# Fitting a helical minibinder to a DUF2141 protein

The starting design was an 89-residue minibinder, placed against a largely loop-built surface of a DUF2141 domain-containing protein from Flavobacteriales.

Target: MSYVIAFLGLFLSALNNYSLTVEVKNVPNNKGTVYVGLFRPQDEWPTYGKQYKGKVVSAIKGKTVVTFAGLPAGKYALAVYHDENKNNKLDKNLVGMPTEIYGFSNNARATFSAPDFSDAQISLSKSITHSIMLK

Starting design: NALTGGERRRLRADLERRFQYILDGAVAAMEYKARKGLPLGEPEFFFDQHAAPILAELSTPAQVRVFAEVYRAYKARLMAEVREIKARQ

The predicted pose of the binder on its target:
């Protein structure tokens, strides 16, 4: 009896269907795309291509909105980039130095690296909206 | 458009000082993450984020060429440090 109840509780908890709406703010223009990467504690934070889920949407100046639906309850972190790939390159960009305006959940930042997952961590226990400021 | 030999040497020295600061900070951050057993988190991306404002200060192709030389040398040193730190993990 006790094992069955506990097992069903874990199974039902894994079926939670929450939405995480991400408001990406300070998008400088309508050019290119906004990438939003969603990571769990076990994922290789914040390596591009190692995210749990990812979305790429057309950039909307000021605020770009992305929604992840059907998420189980748990801990997550977000990494966001604005990719202007359609812009003309200047002589300065001939150095081959790719740079993007970016952000992380909780607006976490470190000077010479990505913030730790724990600083960017959000707990999802209901459908929420989370805002991230690009810089 | 052309830099004198003196101007070139002064620019290079300034760039080398500034890139050494960036490299030192990046290495310290990577060493921290390695001590904590954390992923290094694409250190080349954050290195480039610090280098970009320096490039934005320059106005001539001759200056940009000096920047490119110093940037490439320090980027290579960064990648050597990444390899070394990863080998110790």
């Amino acid at each position: 009896m006790s094992y069955v109840i506990a097992f069903l509780g874990l199974f039902l908890s894994a079926l939670n269907n929450y939405s995480l709406t991400v408001e990406v703010k300070n998008v400088p223009n309508n050019k290119g795309t906004v990438y939003v990467g969603l990571f769990r504690p076990q994922d290789e934070w914040p390596t591009y291509g190692k995210q749990y889920k990812g979305k790429v949407v057309s950039a909307i100046k000021g605020k770009t909105v992305v929604t992840f639906a059907g998420l189980p309850a748990g801990k997550y972190a977000l990494a966001v980039y604005h990719d202007e790939n359609k812009n003309n390159k200047l002589d300065k960009n001939l150095v081959g130095m790719p740079t993007e305006i970016y952000g992380f959940s909780n607006n976490a930042r470190a000077t010479f690296s990505a913030p730790d997952f724990s600083d960017a961590q959000i707990s999802l226990s209901k459908s929420i909206t989370h805002s991230i400021m690009l810089k | 458009n052309a830099l004198t030999g003196g101007e070139r040497r002064r620019l290079r020295a300034d760039l080398e000082r500034r890139f050494q600061y960036i490299l030192d900070g990046a290495v310290a951050a990577m060493e921290y993450k390695a001590r904590k057993g954390l992923p290094l988190g694409e250190p080349e991306f954050f290195f480039d984020q610090h280098a970009a404002p320096i490039l934005a200060e320059l106005s001539t192709p001759a200056q940009v060429r000096v920047f490119a030389e110093v940037y490439r040398a320090y980027k290579a040193r960064l990648m050597a440090e990444v390899r070394e730190i990863k080998a110790r993990q």

The binder's first helix laid Tyr21 and Ala29 against the target's Phe112, while Tyr32 and Lys33 engaged the target's Asp116. From the second helix, Phe45, Phe46, Gln49 and His50 covered the target's Tyr102, Phe104 and the loop from Thr111 to Ala114. The loop joining these helices reached the target's Glu44 and Tyr48, and the third helix rested on the target's Val95 and Met97.

All structures and outcomes here came from computational prediction, and none from an assay. Each round made one or more swaps in the template, the best design up to that point, and was judged against it.

## Round 1: Positions 49 and 51

Changing glutamine 49 to tyrosine and alanine 51 to tyrosine, both in the second helix, was expected to hurt badly. Gln49 had touched the target's Tyr102 and hydrogen-bonded to its Glu100 backbone; Tyr49 lay against the target's Lys135 instead. Tyr51 gained a closer fit to the target's Met97, but Phe46 lost the target's Phe112 and Tyr32 its hydrogen bond. The added bulk may have unseated the binder.

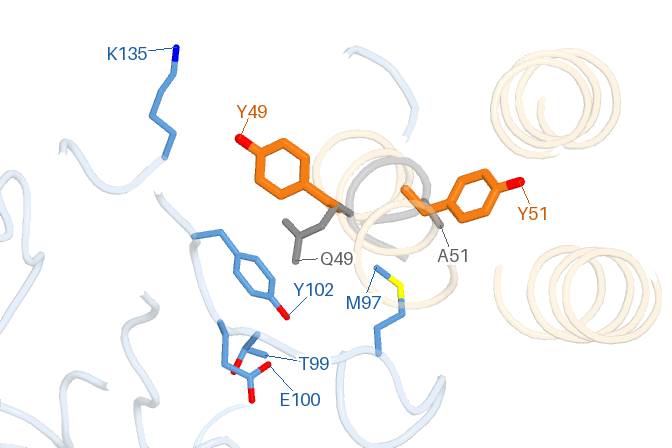
Glutamine 49 to tyrosine and alanine 51 to tyrosine near the target's Met97, Glu100, Tyr102 and Lys135, with old side chains gray, new ones orange and target residues blue. These views use one predicted model apiece and draw its polar contacts as dashes; the text goes by what most predictions agree on, which may be fewer bonds.

## Round 2: Positions 29 and 45

Alanine 29 to glycine, with phenylalanine 45 to isoleucine, was predicted to destabilize the complex severely. No reliable binding arrangement emerged. Ala29 had met the target's Phe112, and Phe45 its Tyr81 and Tyr102. Glycine tends to loosen a helix and isoleucine offers no ring for aromatic partners, so either could have been responsible.

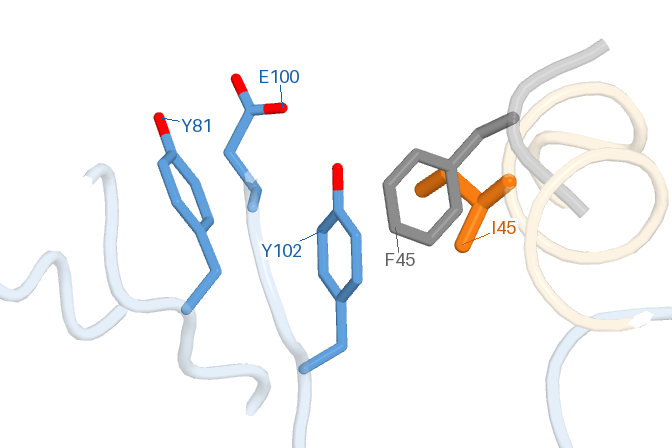
Phenylalanine 45 to isoleucine, with the target's Tyr81, Glu100 and Tyr102.

## Round 3: Positions 45 and 46

With phenylalanine 45 to valine and phenylalanine 46 to threonine, the design was expected to be a weaker binder. Val45 kept the target's Tyr102 but not Tyr81. Thr46 retained the target's Phe112 and Ser113 while losing Tyr102, Phe104 and Ala114. These short, branched side chains probably left the aromatic patch underfilled.

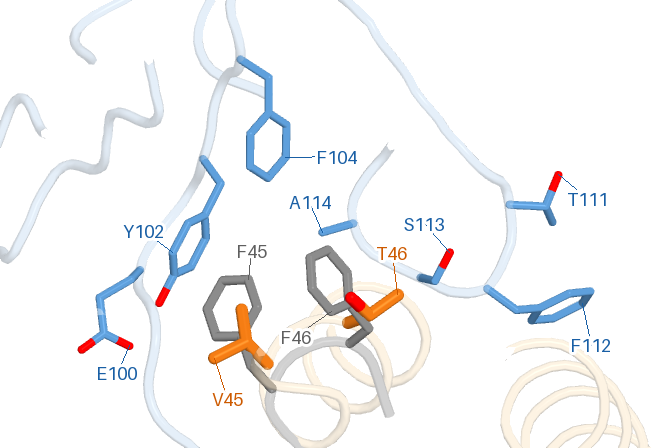
Phenylalanine 45 to valine and phenylalanine 46 to threonine, with the target's Tyr102, Phe104 and Phe112.

## Round 4: Position 33

For lysine 33 to isoleucine, in the first helix, the predicted effect was strongly negative. The variant could not be placed on the target with confidence. Lys33 had formed a salt bridge with the target's Asp116 and a hydrogen bond to its Ala114 backbone. Isoleucine can make neither, which suggested that this lysine was an anchor.

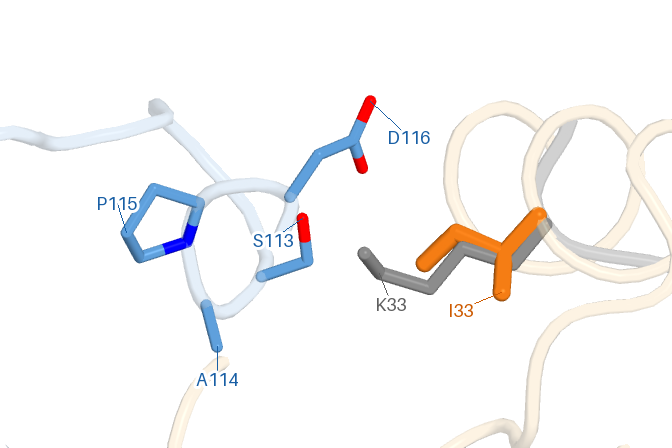
Lysine 33 to isoleucine, laid onto the earlier design's pose, with the target's Ala114 and Asp116.

## Round 5: Position 38

The swap of leucine 38 to tyrosine, in the connecting loop, was expected to enhance affinity. Leucine had only grazed the target's Asp116, whereas the longer ring rested against it. Tyr32 also drew closer to that aspartate, and Ala51 to the target's Met97, suggesting a snugger fit overall. This variant became the template.

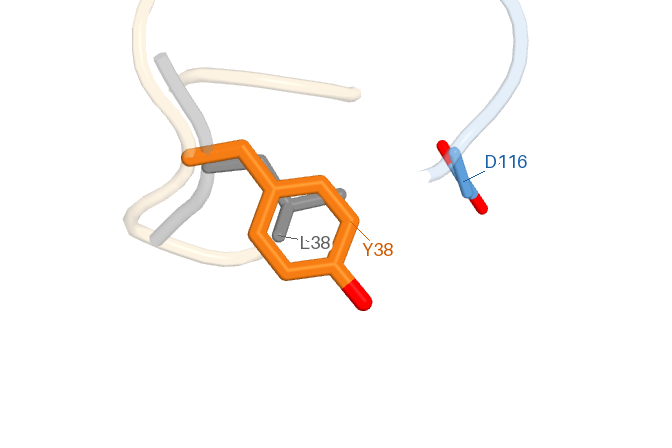
Leucine 38 to tyrosine, beside the target's Asp116.

## Round 6: Positions 22 and 48

Isoleucine 22 to leucine and aspartate 48 to glutamate were together expected to reduce affinity. Either residue at position 22 merely brushed the target's Phe112. The longer acid at position 48 moved from the target's Met97 to Pro98, and the binder's Ala51 and Ala52 lost their contacts nearby. The second helix may have been nudged away from that loop.

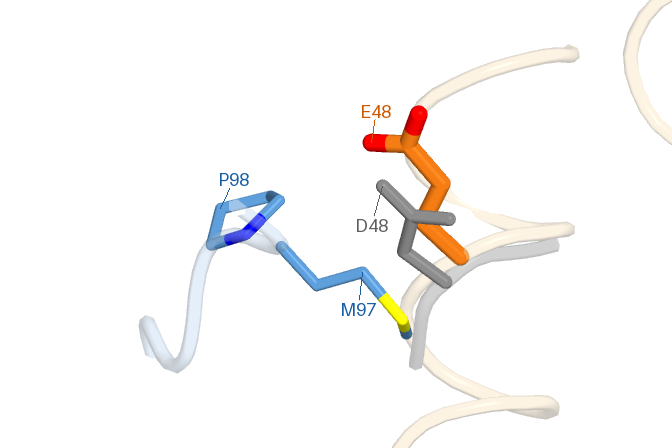
Aspartate 48 to glutamate, with the target's Met97 and Pro98.

## Round 7: Positions 38 and 39

Two loop swaps, tyrosine 38 to phenylalanine and proline 39 to glutamate, were expected to hurt. Phe38 still leaned on the target's Asp116. Glu39 stayed against the target's Glu44, as proline had, but now set one negative charge beside another. Repulsion and the loss of proline's rigidity were plausible causes, though the missing hydroxyl could also have mattered.

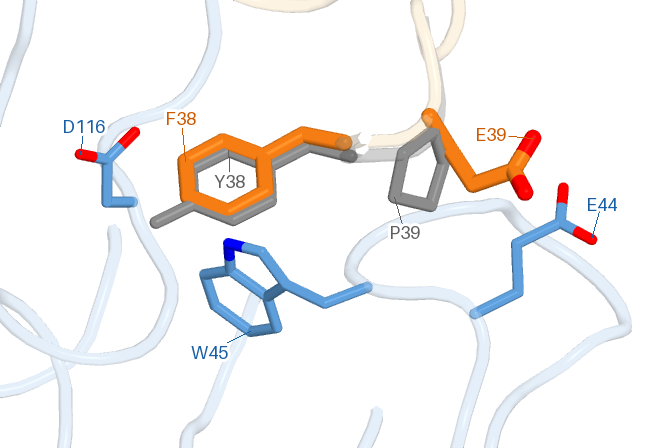
Tyrosine 38 to phenylalanine and proline 39 to glutamate, with the target's Glu44, Trp45 and Asp116.

## Round 8: Position 29

Alanine 29 to glutamate was predicted to destabilize the complex. The first-helix residue traded its contact with the target's Phe112 for a hydrogen bond to Ser113, bringing its charge close to the target's Asp116. On this template, the new bond apparently did not repay the lost nonpolar contact and the repulsion.

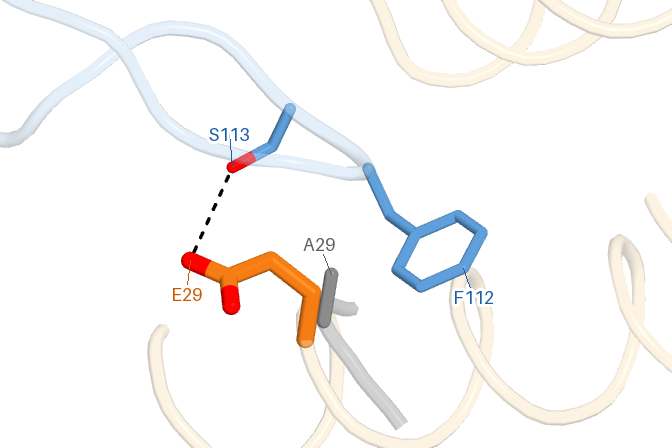
Alanine 29 to glutamate, with the target's Phe112 and Ser113.

## Round 9: Positions 32 and 55

Tyrosine 32 to arginine, paired with leucine 55 to tyrosine, was expected to give a stronger binder. Arg32 turned a neutral hydrogen bond with the target's Asp116 into a salt bridge. Tyr55, in the second helix, met the target's Met97 as leucine had. Charge pairing was the more evident gain, although the swaps were not separated. Both entered the template.

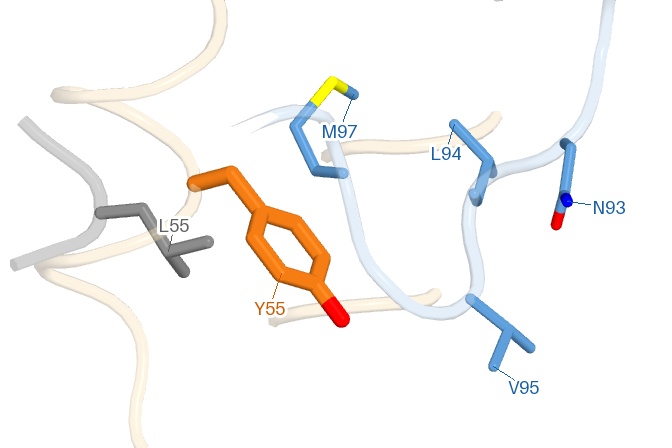
Leucine 55 to tyrosine, with the target's Asn93, Leu94, Val95 and Met97.

## Round 10: Position 46

On its own, phenylalanine 46 to leucine was expected to reduce affinity sharply. Leucine still reached the target's Tyr102, Ser113 and Ala114, but lost Phe104 and Phe112. New contacts around the target's Asn93, Val95 and Met97 did not compensate. Hydrophobicity alone seemed insufficient where a broad ring had spanned the aromatic residues.

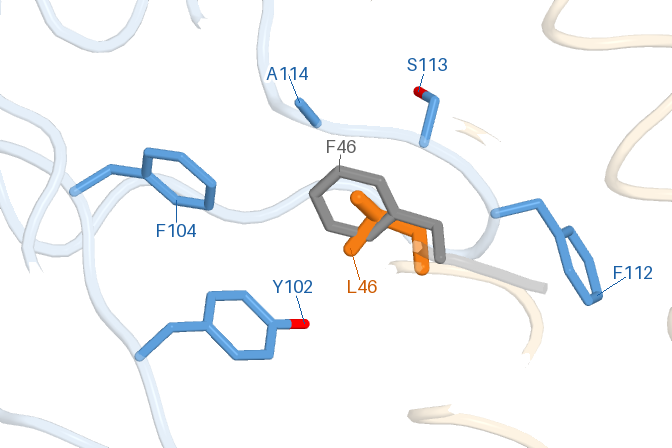
Phenylalanine 46 to leucine, with the target's Tyr102, Phe104 and Phe112.

## Round 11: Positions 42 and 55

The predicted effect of glutamate 42 to asparagine with tyrosine 55 to leucine was negative. Glu42 had touched the target's Thr47 and hydrogen-bonded to its Tyr48 backbone; the shorter asparagine found no lasting partner. Leu55 kept the target's Met97 and added a backbone hydrogen bond to its Lys92. Disengagement at position 42 may have outweighed that gain.

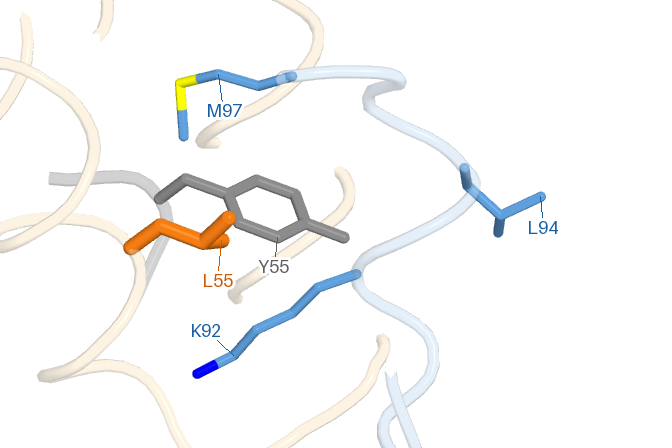
Tyrosine 55 to leucine, with the target's Lys92, Leu94 and Met97.

## Round 12: Positions 39 and 72

Proline 39 to tyrosine and arginine 72 to isoleucine were expected to leave affinity about the same. Tyr39 took over the contact with the target's Glu44 without adding a charge. In the third helix, Ile72 gave up only a glancing touch on the target's Leu94. Neither swap was kept.

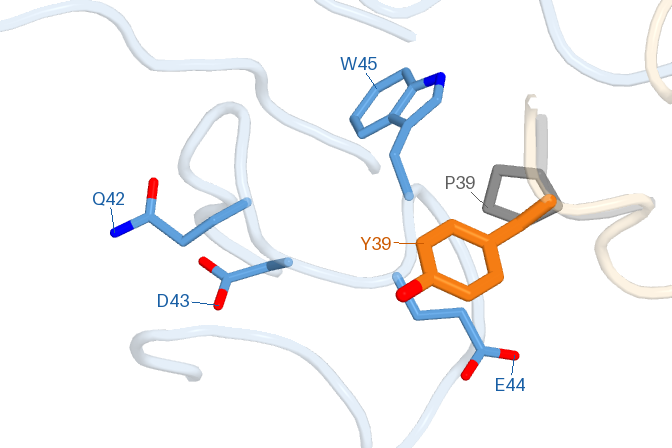
Proline 39 to tyrosine, with the target's Asp43, Glu44 and Trp45.

## Round 13: Positions 38 and 42

Tyrosine 38 to leucine and glutamate 42 to leucine were predicted to stabilize the complex. The restored Leu38 stayed against the target's Asp116, while Leu42 exchanged the contacts with the target's Thr47 and Tyr48 for a nonpolar fit against its Pro46. The binder's Lys36 gained a salt bridge to Asp116, and its Gly41 a backbone hydrogen bond to the target's Ala114. The loop appeared to have settled more closely, making the glutamate's hydrogen bond dispensable. Both swaps were carried forward.

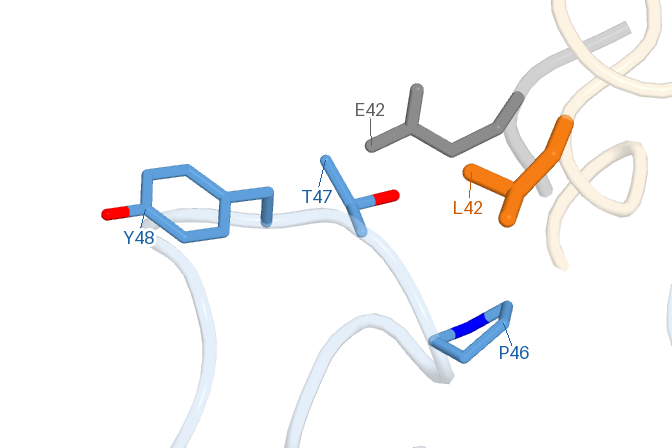
Glutamate 42 to leucine, with the target's Pro46, Thr47 and Tyr48.

## Round 14: Position 29

On the new template, alanine 29 to glutamate was expected neither to help nor to hurt. Glu29 again hydrogen-bonded to the target's Ser113 and approached its Asp116, and the Lys36 salt bridge disappeared. Alanine had been only skimming the target's Phe112 here, so there was perhaps less to lose than in round 8. The template stood.

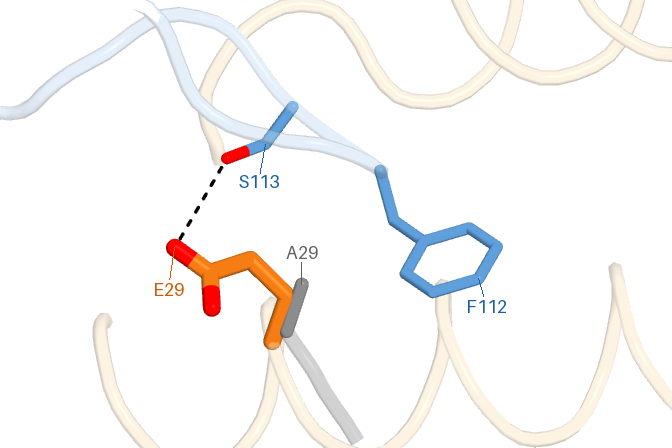
Alanine 29 to glutamate, beside the target's Phe112 and Ser113.

## Round 15: Position 64

Valine 64 to leucine had no appreciable predicted effect. Neither side chain at this third-helix position held a consistent contact with the target, so the extra length presumably had nothing to grip. Valine stayed.

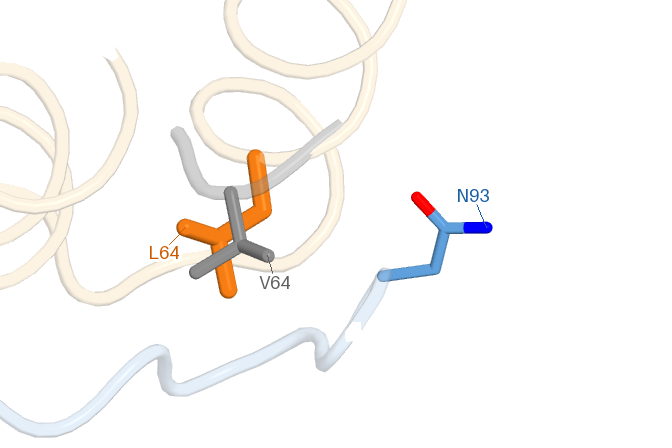
Valine 64 to leucine, with the target's Asn93.

## Round 16: Positions 29 and 64

Combining alanine 29 to glutamate with valine 64 to leucine left predicted affinity essentially unchanged. Glu29 lay against the target's Ser113, still near the like charge of Asp116, and Leu64 just reached the target's Leu94. The two individually neutral swaps showed no synergy and were set aside.

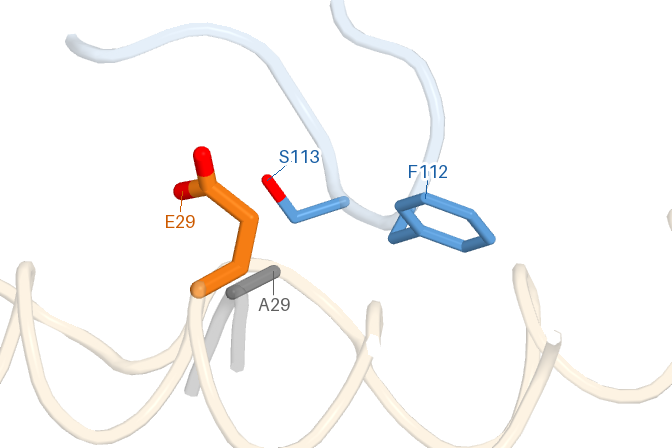
Alanine 29 to glutamate, near the target's Phe112 and Ser113.

## Round 17: Positions 41 and 72

Glycine 41 to tyrosine, with arginine 72 to phenylalanine, was expected to make a much weaker binder. Tyr41 reached the target's Pro46, Thr47 and Tyr48 but forfeited the backbone bond to Ala114, while Phe72 met the target's Val95. The binder's Leu38 and Leu42 lost their partners, and Phe46 slipped off the target's Phe104. A bulky residue in place of glycine probably distorted the loop, though Phe72 may have contributed.

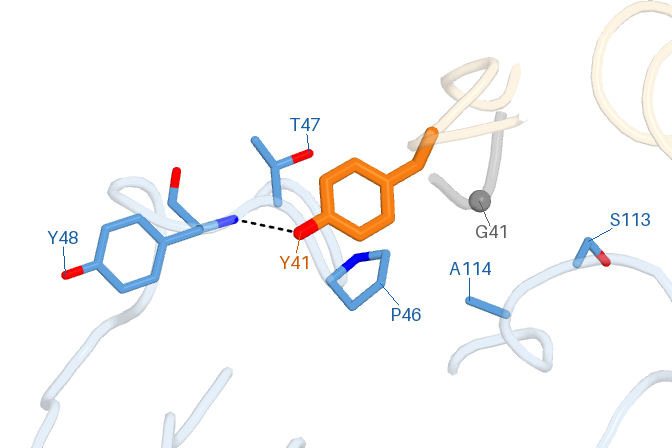
Glycine 41 to tyrosine, with the target's Pro46, Thr47, Tyr48 and Ala114.

## Round 18: Positions 46 and 52

Phenylalanine 46 to methionine and alanine 52 to valine were expected to reduce affinity. Met46 kept the target's Tyr102, Phe112 and Ser113 but missed Phe104 and Ala114. Val52 sat more loosely on the target's Met97 than alanine had, and the Lys36 salt bridge was lost. Like threonine and leucine before it, methionine seemed unable to fill the ring's space.

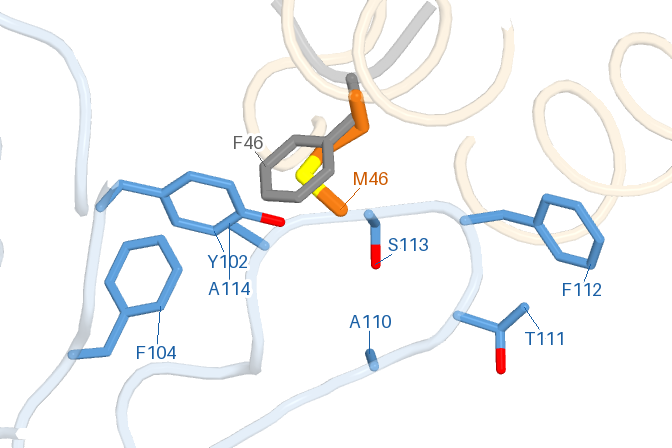
Phenylalanine 46 to methionine, with the target's Tyr102, Phe104, Phe112 and Ala114.

## Round 19: Positions 29 and 45

For alanine 29 to valine with phenylalanine 45 to methionine, the predicted effect was heavily negative. Val29 pressed more closely on the target's Phe112, and Met45 still touched its Tyr102. Although the Lys36 salt bridge broke, other contacts formed, so the contacts did not account for so large a drop. The template was retained.

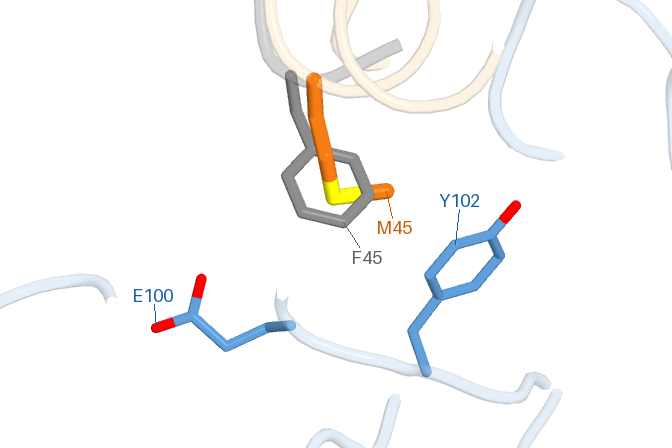
Phenylalanine 45 to methionine, with the target's Glu100 and Tyr102.

## The final design

The template from round 13 was the best overall and was expected to be a far stronger binder than the starting design, with a confidently modelled interface. It carried tyrosine 32 to arginine, glutamate 42 to leucine and leucine 55 to tyrosine; position 38 had returned to leucine.

Final design: NALTGGERRRLRADLERRFQYILDGAVAAMERKARKGLPLGLPEFFFDQHAAPIYAELSTPAQVRVFAEVYRAYKARLMAEVREIKARQ

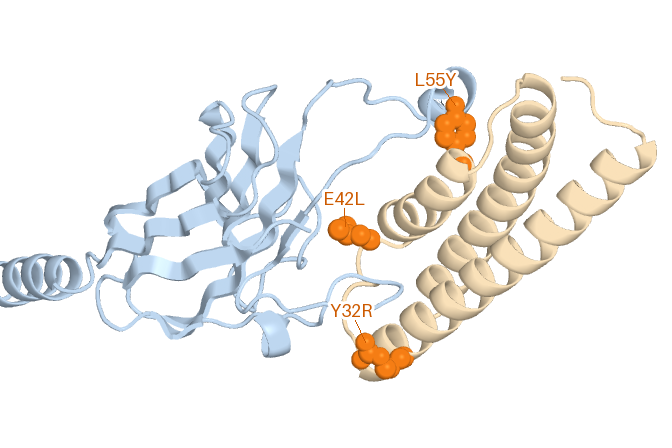
The whole final complex, with the target pale blue, the binder pale orange and side chains that differ from the start as orange spheres.

## What the target wanted

The predictions favored two anchors above all. One was Phe46, whose ring spanned the target's Tyr102, Phe104 and Phe112, flanked by Phe45, Gln49 and His50. Every variant lacking either phenylalanine fared worse, although only position 46 was tested alone. The other was positive charge around the target's Asp116, supplied by Lys33 and joined by Arg32 and Lys36.

In the connecting loop, the models preferred glycine at 41, leaving the backbone free to bond to the target's Ala114, and leucine at 42 against the target's Pro46. An uncharged residue suited position 39. Ala52, Phe67 and Tyr71 provided nonpolar cover for the target's Met97, while lengthening position 64 brought nothing.

The predictions argued against nonaromatic replacements at 45 and 46, a nonpolar residue at 33, and bulky rings at 41 or at 49 and 51 together. Acids placed near the target's Glu44 or Asp116 never came with an improvement, and new peripheral contacts did not make up for disturbing an anchor.